The target was a type II toxin-antitoxin system MqsA family antitoxin from Bacillota, with the sequence: MDCFLCKGKLTESTTTYVADLGNIIVIVKNVPCHKCIQCGEESFSGTVVAQLERIVDQLRSTLTEIAVVNYDNRAA

The starting binder was an antibody Fv, with the sequence: VH: QVQLVQSGAEVKKPGASVKVSCKAFGYDFKFLTIHWVRQAPGQGLEWVGWIRILFGTKRYAQKFQGRVTMTRDTSISTAYMELSRLRSDDTAVYYCARSASYKSNILGSWGQGTMVTVSS VL: DIQMTQSPSSVSASVGDRVTIACQASQYIYNNLNWYQQRPGKAPQLLIYAASNLLSGVPSRFSGSGSGTDFTLTINSLQPEDFATYYCQQSRFYPLTFGGGTKLEIK

The predicted pose of the binder on its target:
């Protein structure tokens, strides 16, 4: 699997994802990603993006203005 | 191969609205961001805003706030930019561009551009 | 808003020459500086991202350097196809902003 921009090799890593939805800010920690060892660009697999969508949708209905969650506790 | 194909040229009168489309090919549309950038004739590039396709979150440059609306239809892999209350200084080529990655502000692939002419 | 100042605004050079284009940011942007080439009548194309990373497929005669506020695009051994306008763009702060462009004419 090669970096889209520079064709460098990708390594498995984690990152923090932030979505500002207007009424709530959602922060998802420890999201699996691929990081290019050459240029440092990060990317998510389709499976991870789908899980992020589910996590954010569940939190959208809460009565809080900021939610900080861990990806691992939600992926199961 | 990544490709962005935009709708055709538009001629509008002051006060009207225009809606430009940008159809994406060759990648999974919903997992990235579409930016919009314009270029007035003989001038440089000006960022209008972006839409993150997955959640529909948007960010606009302040000068367009209140006049621009960015939307998408994931079922046809198409992003839209609508600019209202047009005036002559909105005459420009409007480009859509795909981000390099989900959260990147690097504009990796560009559409061919859509000329919008606003004349009285 | 971060102002991006490019210099020169235009340059004439011969095939085989070395051309250097400067870009200065009004605030510290780390390495969040990208370079685009726009040929007449065409959309811009990414050349260099994060100050110094060459996009795959871009000729090695192109290089980028700098960090912080001062950045350079260098074209070694200029070719006829390099006739274009070059833009820098900062990607650190919103709104994203571009330099005014540098038009390269080849004699």
């Amino acid at each position: 699997m090669d970096c889209f921009l520079c064709k460098g090799k990708l390594t498995e890593s984690t990152t923090t994802y932030v979505a500002d939805l207007g009424n709530i800010i959602v922060i998802v920690k420890n999201v699996p990603c691929h990081k290019c060892i050459q240029c440092g660009e990060e990317s998510f697999s389709g499976t991870v993006v789908a899980q992020l969508e589910r996590i954010v949708d569940q939190l959208r209905s809460t009565l809080t203005e900021i939610a900080v969650v861990n990806y691992d506790n939600r992926a199961a | 191969q990544v490709q962005l194909v935009q709708s055709g040229a538009e001629v509008k009168k002051p006060g009207a609205s225009v809606k430009v489309s940008c159809k994406a090919f060759g990648y999974d549309f919903k997992f990235l961001t579409i930016h919009w950038v314009r270029q007035a004739p003989g001038q440089g590039l000006e960022w209008v805003g972006w839409i993150r396709i997955l959640f529909g979150t948007k960010r606009y440059a302040q000068k367009f706030q209140g006049r621009v609306t960015m939307t998408r239809d994931t079922s046809i892999s198409t992003a839209y930019m609508e600019l209202s209350r047009l005036r002559s200084d909105d005459t420009a080529v409007y480009y859509c561009a795909r981000s390099a990655s989900y959260k990147s502000n690097i504009l990796g692939s560009w559409g061919q551009g859509t000329m919008v002419t606003v004349s009285s | 808003d971060i102002q991006m100042t490019q210099s020169p605004s235009s340059v004439s050079a011969s095939v085989g020459d070395r051309v250097t284009i400067a870009c200065q940011a009004s605030q510290y942007i780390y390495n969040n500086l990208n370079w685009y080439q726009q040929r007449p009548g065409k959309a811009p194309q990414l050349l260099i991202y994060a100050a110094s990373n060459l996009l795959s497929g871009v000729p090695s005669r192109f290089s980028g350097s700098g960090s912080g506020t001062d950045f350079t695009l260098t074209i070694n051994s200029l070719q006829p196809e390099d006739f274009a306008t070059y833009y820098c763009q900062q990607s650190r702060f919103y709104p994203l902003t571009f330099g005014g462009g540098t038009k390269l004419e080849i004699k």

The site included a loop near the target's N-terminus (F4 to K7) together with C39, strands bearing Y17, D20 and E41 to S43, the adjoining loop residues L21 and F44, and a helical stretch from G46 to R60. Binder residues are marked VH or VL and numbered sequentially along each chain, and unmarked residues belong to the target. All structures and outcomes were predicted computationally, and none was tested in the laboratory. Each variant was made from, and compared with, the best design up to that point, termed the parent sequence.

The first change was VL L55R, in CDR-L2. The leucine's contacts were unknown, since the starting design could not be placed reliably on the target. The variant ranked far higher and became the parent sequence. The arginine lay against target L5, a modest contact that did not by itself explain so large a gain.

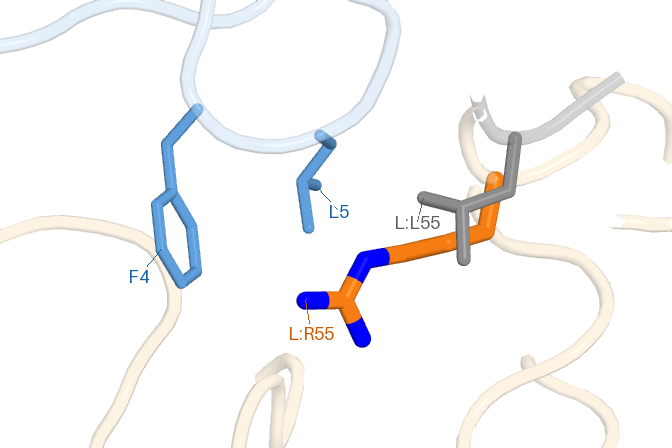
VL L55R beside target F4 and L5, with the old side chain in gray, the new one in orange and target residues in blue. In every panel, a dashed line is a polar contact in that particular model; the text counts only contacts that most of the models share.

VH F55Y added a hydroxyl to a CDR-H2 ring that rested on E53, R54 and D57. The ranking was essentially unchanged, and the phenylalanine was retained. Tyrosine met the same helical residues, suggesting that the shared ring supplied the contact.

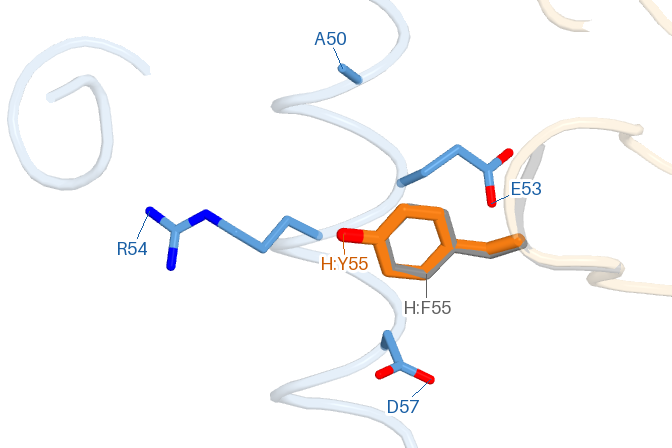
VH F55Y with target A50, E53, R54 and D57.

In the same loop, VH R52V replaced an arginine hydrogen-bonded to Y17. This brought a large predicted loss and was discarded. No dependable binding mode remained, plausibly because valine has neither the reach nor the polar group to make that bond.

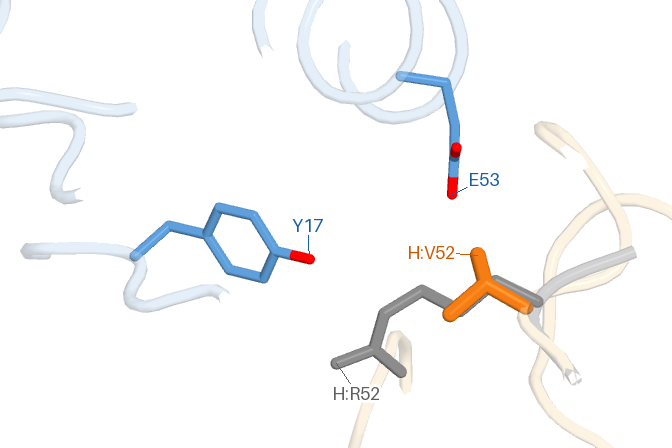
VH R52V laid onto the parent pose, with target Y17 and E53.

VL Y94N altered a CDR-L3 tyrosine that had no persistent contact with the target. The variant scored about level with the parent sequence and was not kept. Asparagine found no steady partner either, so the position appeared to contribute little.

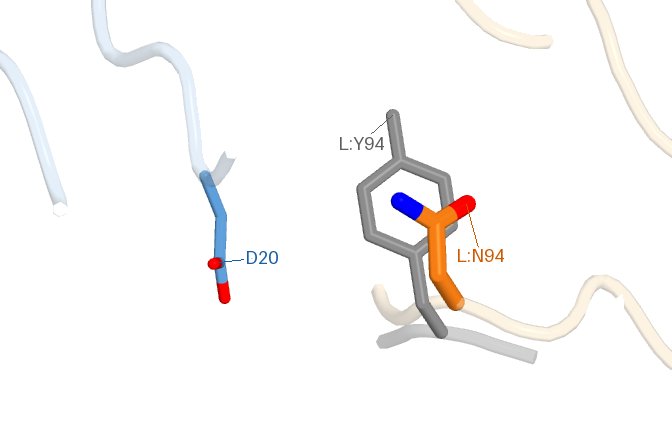
VL Y94N with target D20.

VH T57I exchanged a CDR-H2 threonine, hydrogen-bonded to E53, for a nonpolar side chain. The variant was predicted to bind more tightly and was carried forward. Isoleucine packed against L21, E53 and V56, while the backbone at VH L54 and VH F55 gained hydrogen bonds to E53 and VH L54 lost contact with V49. The benefit probably came from covering hydrophobic surface while the loop backbone took over as the glutamate's polar partner.

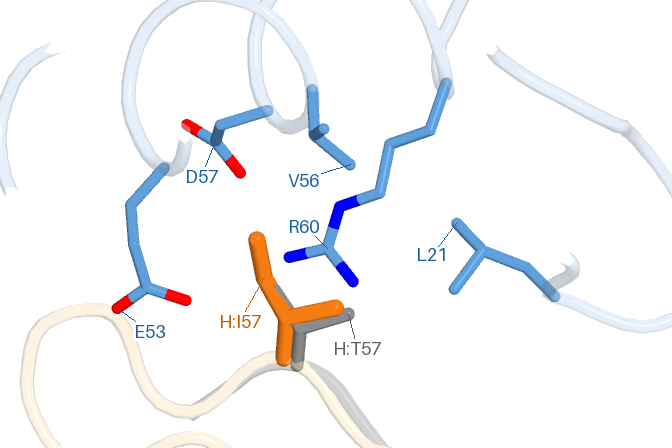
VH T57I among target L21, E53, V56, D57 and R60.

In CDR-H3, VH G108A added a methyl group where glycine had only grazed F4. There was no appreciable predicted gain or loss, and the glycine stayed. Alanine made fuller contact with F4, and VH Y102 reached L52, but this extra packing seemed to count for little.

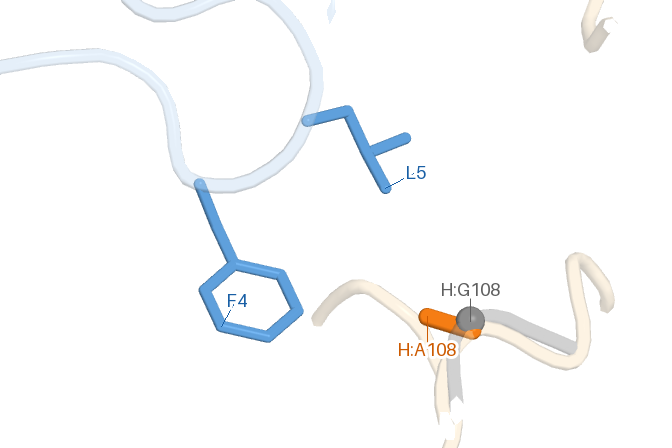
VH G108A beside target F4 and L5.

The next variant combined VH F31N with VL R55K. The CDR-H1 phenylalanine had covered G46 and V49, whereas the arginine at this stage only brushed F4 and L5. The pair scored far below the parent sequence and was dropped. Asparagine still touched V49 and hydrogen-bonded to the F44 backbone, and lysine lightly touched L5. VH L54 regained V49, but the CDR-H2 backbone bonds to E53 disappeared, as did the contact of VH F55 with D57. Losing the ring may have unsettled the hold on the helix, although the effects of the two changes could not be separated.

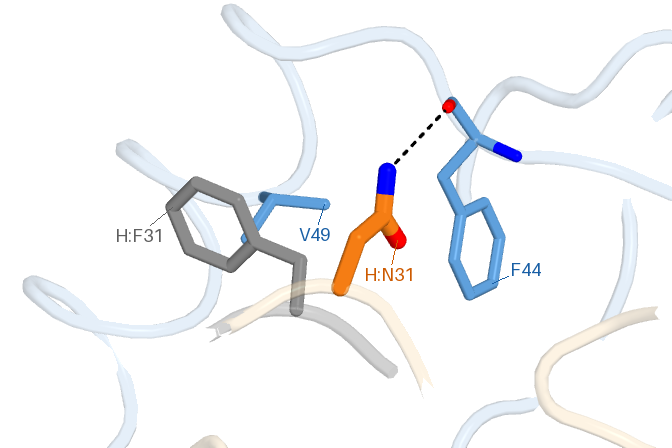
VH F31N with target F44 and V49, the earlier binder laid onto the new pose.

VH W50I and VH K103S were also made together. The CDR-H2 tryptophan had been in marginal contact with L21, and the CDR-H3 lysine had lain against Y17 and F44 while forming a salt bridge with E42. This variant ranked higher, and both changes entered the parent sequence. The new isoleucine had no stable target contact, and serine kept Y17 and F44 without the salt bridge. Elsewhere, VH I57 traded E53 for D57, and VH Y102 gained L52. Smaller side chains may have let the loops settle more favorably, but neither change could be credited alone.

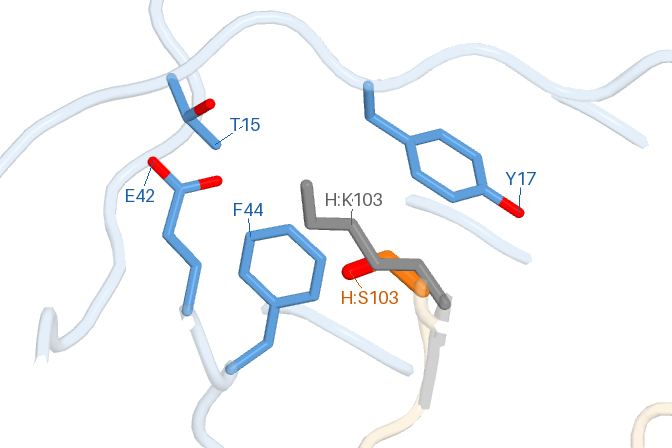
VH K103S with target T15, Y17, E42 and F44.

VL Y49L changed a framework tyrosine that contacted L5, C39 and E41. The variant was predicted to bind far more weakly and was set aside. Its position on the target became uncertain, perhaps because leucine could not span the surface covered by the flat ring.

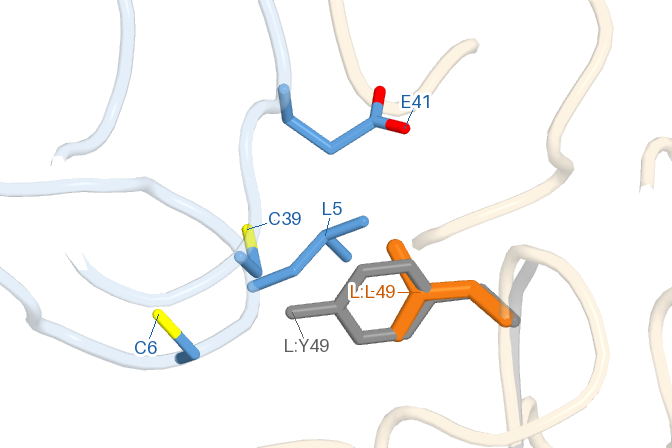
VL Y49L laid onto the parent pose, with target L5, C6, C39 and E41.

VH F55D and VH I57S together made CDR-H2 more polar. The phenylalanine had rested on E53, R54 and D57, with its backbone bonded to E53, and the isoleucine on V56 and D57. The predicted loss was large, and neither change was kept. The complex could no longer be modelled with confidence. Loss of nonpolar packing and repulsion between the new aspartate and target E53 and D57 were both plausible causes.

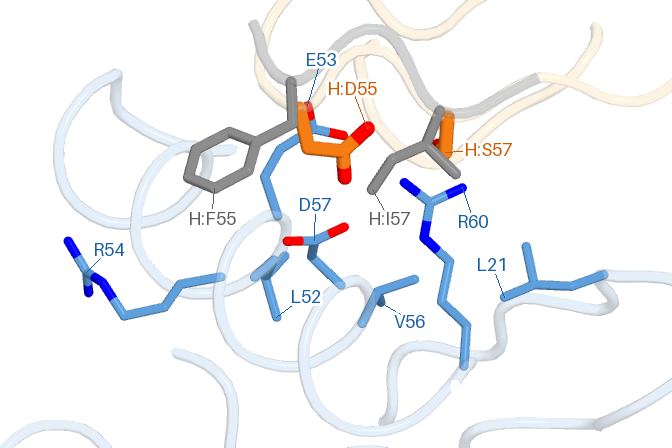
VH F55D and VH I57S laid onto the parent pose, with target residues including L21, E53, R54, V56 and D57.

VH S104D introduced a carboxylate at a CDR-H3 serine that just reached E41. It ranked far lower and was rejected. No reliable placement emerged, as might be expected if the new charge repelled E41.

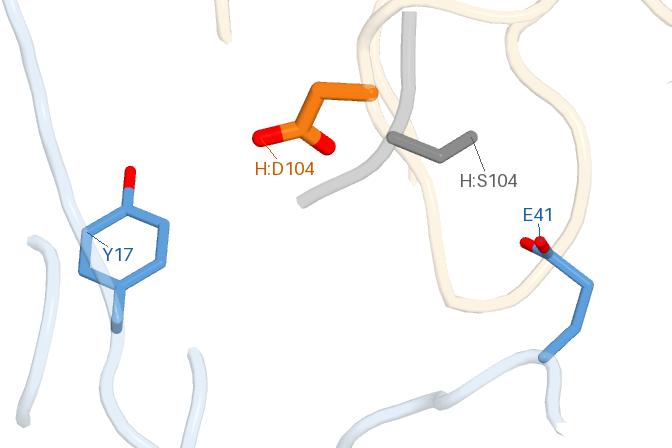
VH S104D laid onto the parent pose, with target Y17 and E41.

VH R52W put a large aromatic side chain in place of the arginine bonded to Y17. The variant was predicted to bind much worse, so the arginine remained. As with valine, the binding mode was poorly defined. Bulk was apparently no substitute for a long, flexible side chain with a charged, hydrogen-bonding tip.

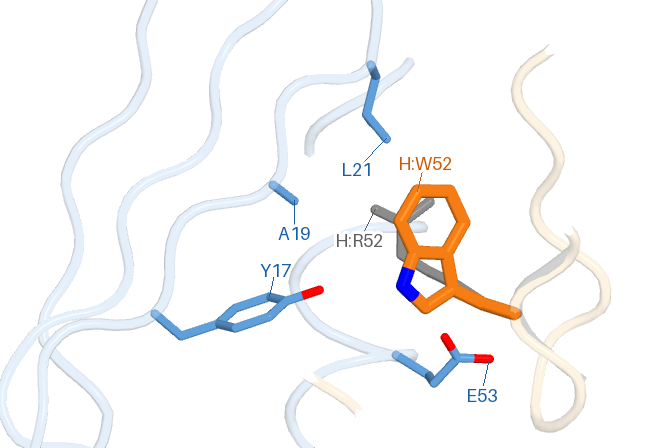
VH R52W laid onto the parent pose, with target Y17, A19, L21 and E53.

VL Y49I placed a β-branched residue where tyrosine met L5, C39 and E41. This scored far below the parent sequence and was not adopted. It gave no trustworthy complex, which, taken with the leucine variant, suggested that hydrophobicity alone could not replace the ring or its hydroxyl.

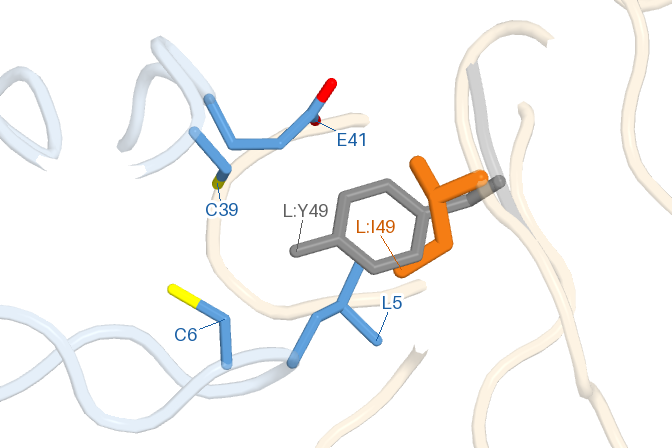
VL Y49I laid onto the parent pose, with target L5, C6, C39 and E41.

VH F55W enlarged the ring lying over E53, R54 and D57. The result was a predicted loss, and the parent sequence stood. Tryptophan preserved those contacts and the backbone bond to E53, but VH I57 lost contact with D57. The larger ring may have crowded its neighbor.

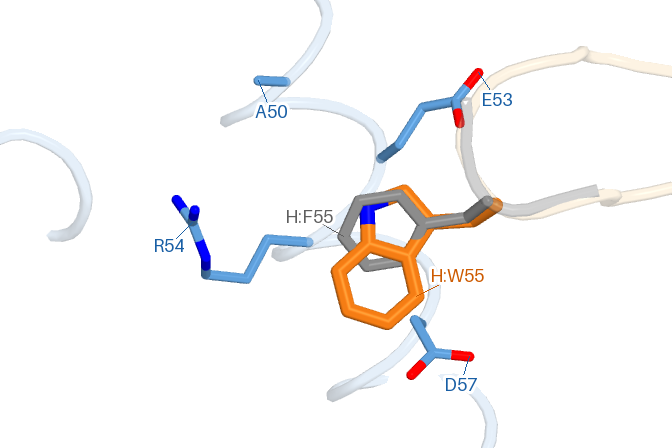
VH F55W with target A50, E53, R54 and D57.

VH F55Y was then made again, in a parent sequence that had since acquired VH T57I, VH W50I and VH K103S. The phenylalanine still lay on E53, R54 and D57, now with its backbone bonded to E53. The variant was predicted to bind better and was carried forward. Tyrosine made the same contacts, so these did not explain the gain. Because the change had earlier been neutral, its value appeared to depend on the surrounding sequence.

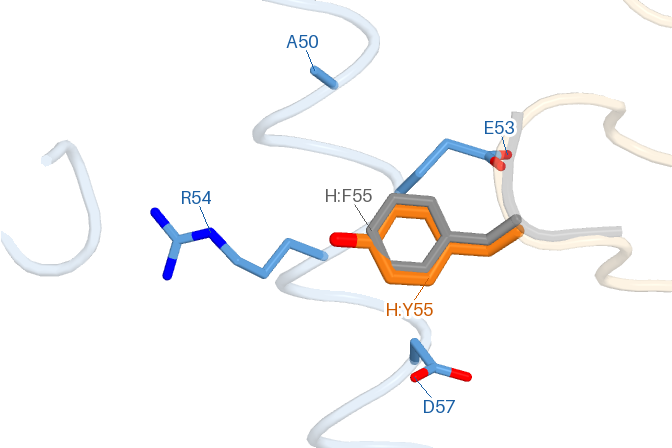
VH F55Y beside target A50, E53, R54 and D57.

VH S101K lengthened a CDR-H3 residue that hydrogen-bonded to the E42 backbone and touched S43. The variant ranked far lower and was discarded. It could not be positioned with any certainty, probably because lysine did not fit where a short hydroxyl-bearing side chain had approached the target's main chain.

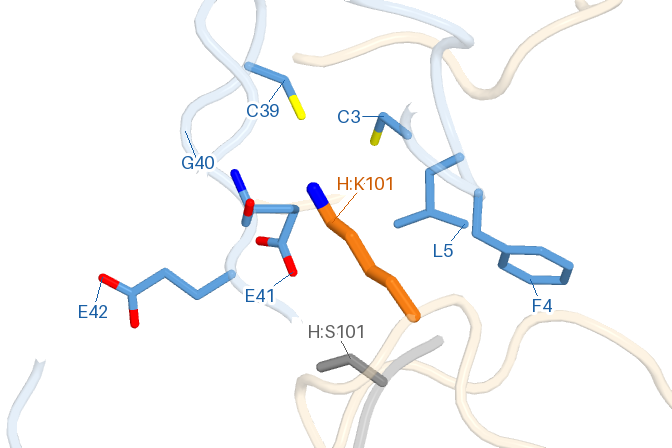
VH S101K laid onto the parent pose, with target residues including F4, L5, C39, E41 and E42.

VH S104E substituted glutamate for the serine at the edge of E41. A large predicted loss followed, and the serine was retained. As with aspartate, there was no convincing pose. Repulsion by E41 would account for both results, although added bulk could not be excluded.

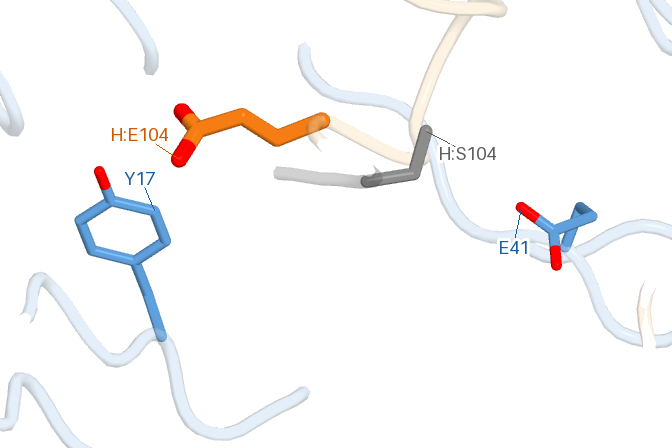
VH S104E laid onto the parent pose, with target Y17 and E41.

VH S103L offered a hydrophobic side chain where serine sat against Y17 and F44. The variant was predicted to bind far more weakly and was not kept. Leucine touched the same aromatic residues, but VH L54 lost its backbone bond to E53, VH I57 its contact with V56, and VH R59 its contact with L21. Since the longer lysine had been accommodated earlier, leucine's branched, nonpolar shape may have been what disturbed the fit of CDR-H2.

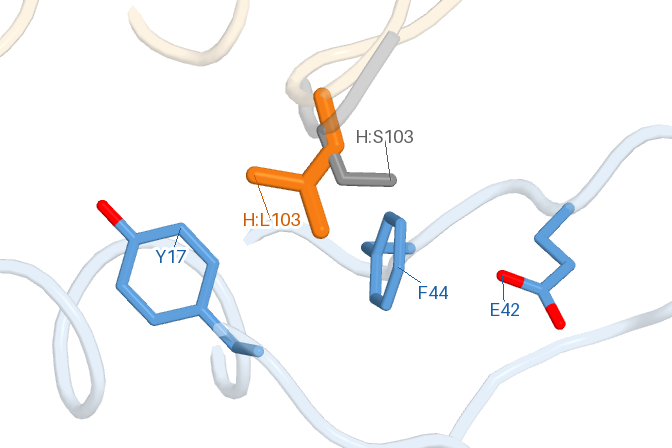
VH S103L with target Y17, E42 and F44.

The best design overall thus carried VL L55R, VH W50I, VH F55Y, VH T57I and VH K103S. It ranked far higher than the start and had a confidently predicted interface. Its sequence was: VH: QVQLVQSGAEVKKPGASVKVSCKAFGYDFKFLTIHWVRQAPGQGLEWVGIIRILYGIKRYAQKFQGRVTMTRDTSISTAYMELSRLRSDDTAVYYCARSASYSSNILGSWGQGTMVTVSS VL: DIQMTQSPSSVSASVGDRVTIACQASQYIYNNLNWYQQRPGKAPQLLIYAASNLRSGVPSRFSGSGSGTDFTLTINSLQPEDFATYYCQQSRFYPLTFGGGTKLEIK

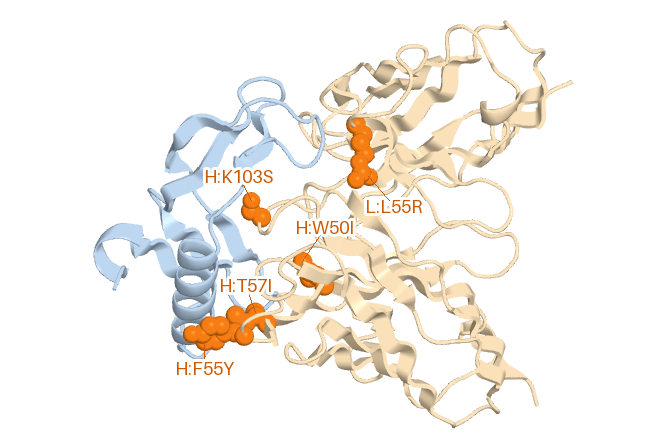
The whole final complex, with the target in pale blue, the binder in pale orange and the side chains that differ from the start as orange spheres.

Taken together, the predictions favored a binder that engaged the helix, the strands and the N-terminal loop at once. Along the helix, they favored a single aromatic ring at VH 55, preferably tyrosine in the final context, a nonpolar isoleucine at VH 57 against L21 and V56, and a CDR-H2 backbone able to bond to E53. VH F31 covered G46 and V49, though it was never varied alone. At the strands, the preference was for arginine at VH 52 to bond to Y17, and for small polar serines at VH 101, VH 103 and VH 104. Around target L5, it was for tyrosine at VL 49 and arginine at VL 55. VH Y102, lying against Y17, F44 and the helix, VH R59, salt-bridged to D20, and VL S56, bonded backbone to backbone with L5, also formed part of the modelled interface but were never changed.

The predictions disfavored acidic residues at VH 104 beside E41, lysine at VH 101, leucine at VH 103, tryptophan at VH 55, and the joint replacement of VH 55 and VH 57 by small polar or acidic residues. They also weighed heavily against exchanging VH R52 for a nonpolar side chain or VL Y49 for an aliphatic one.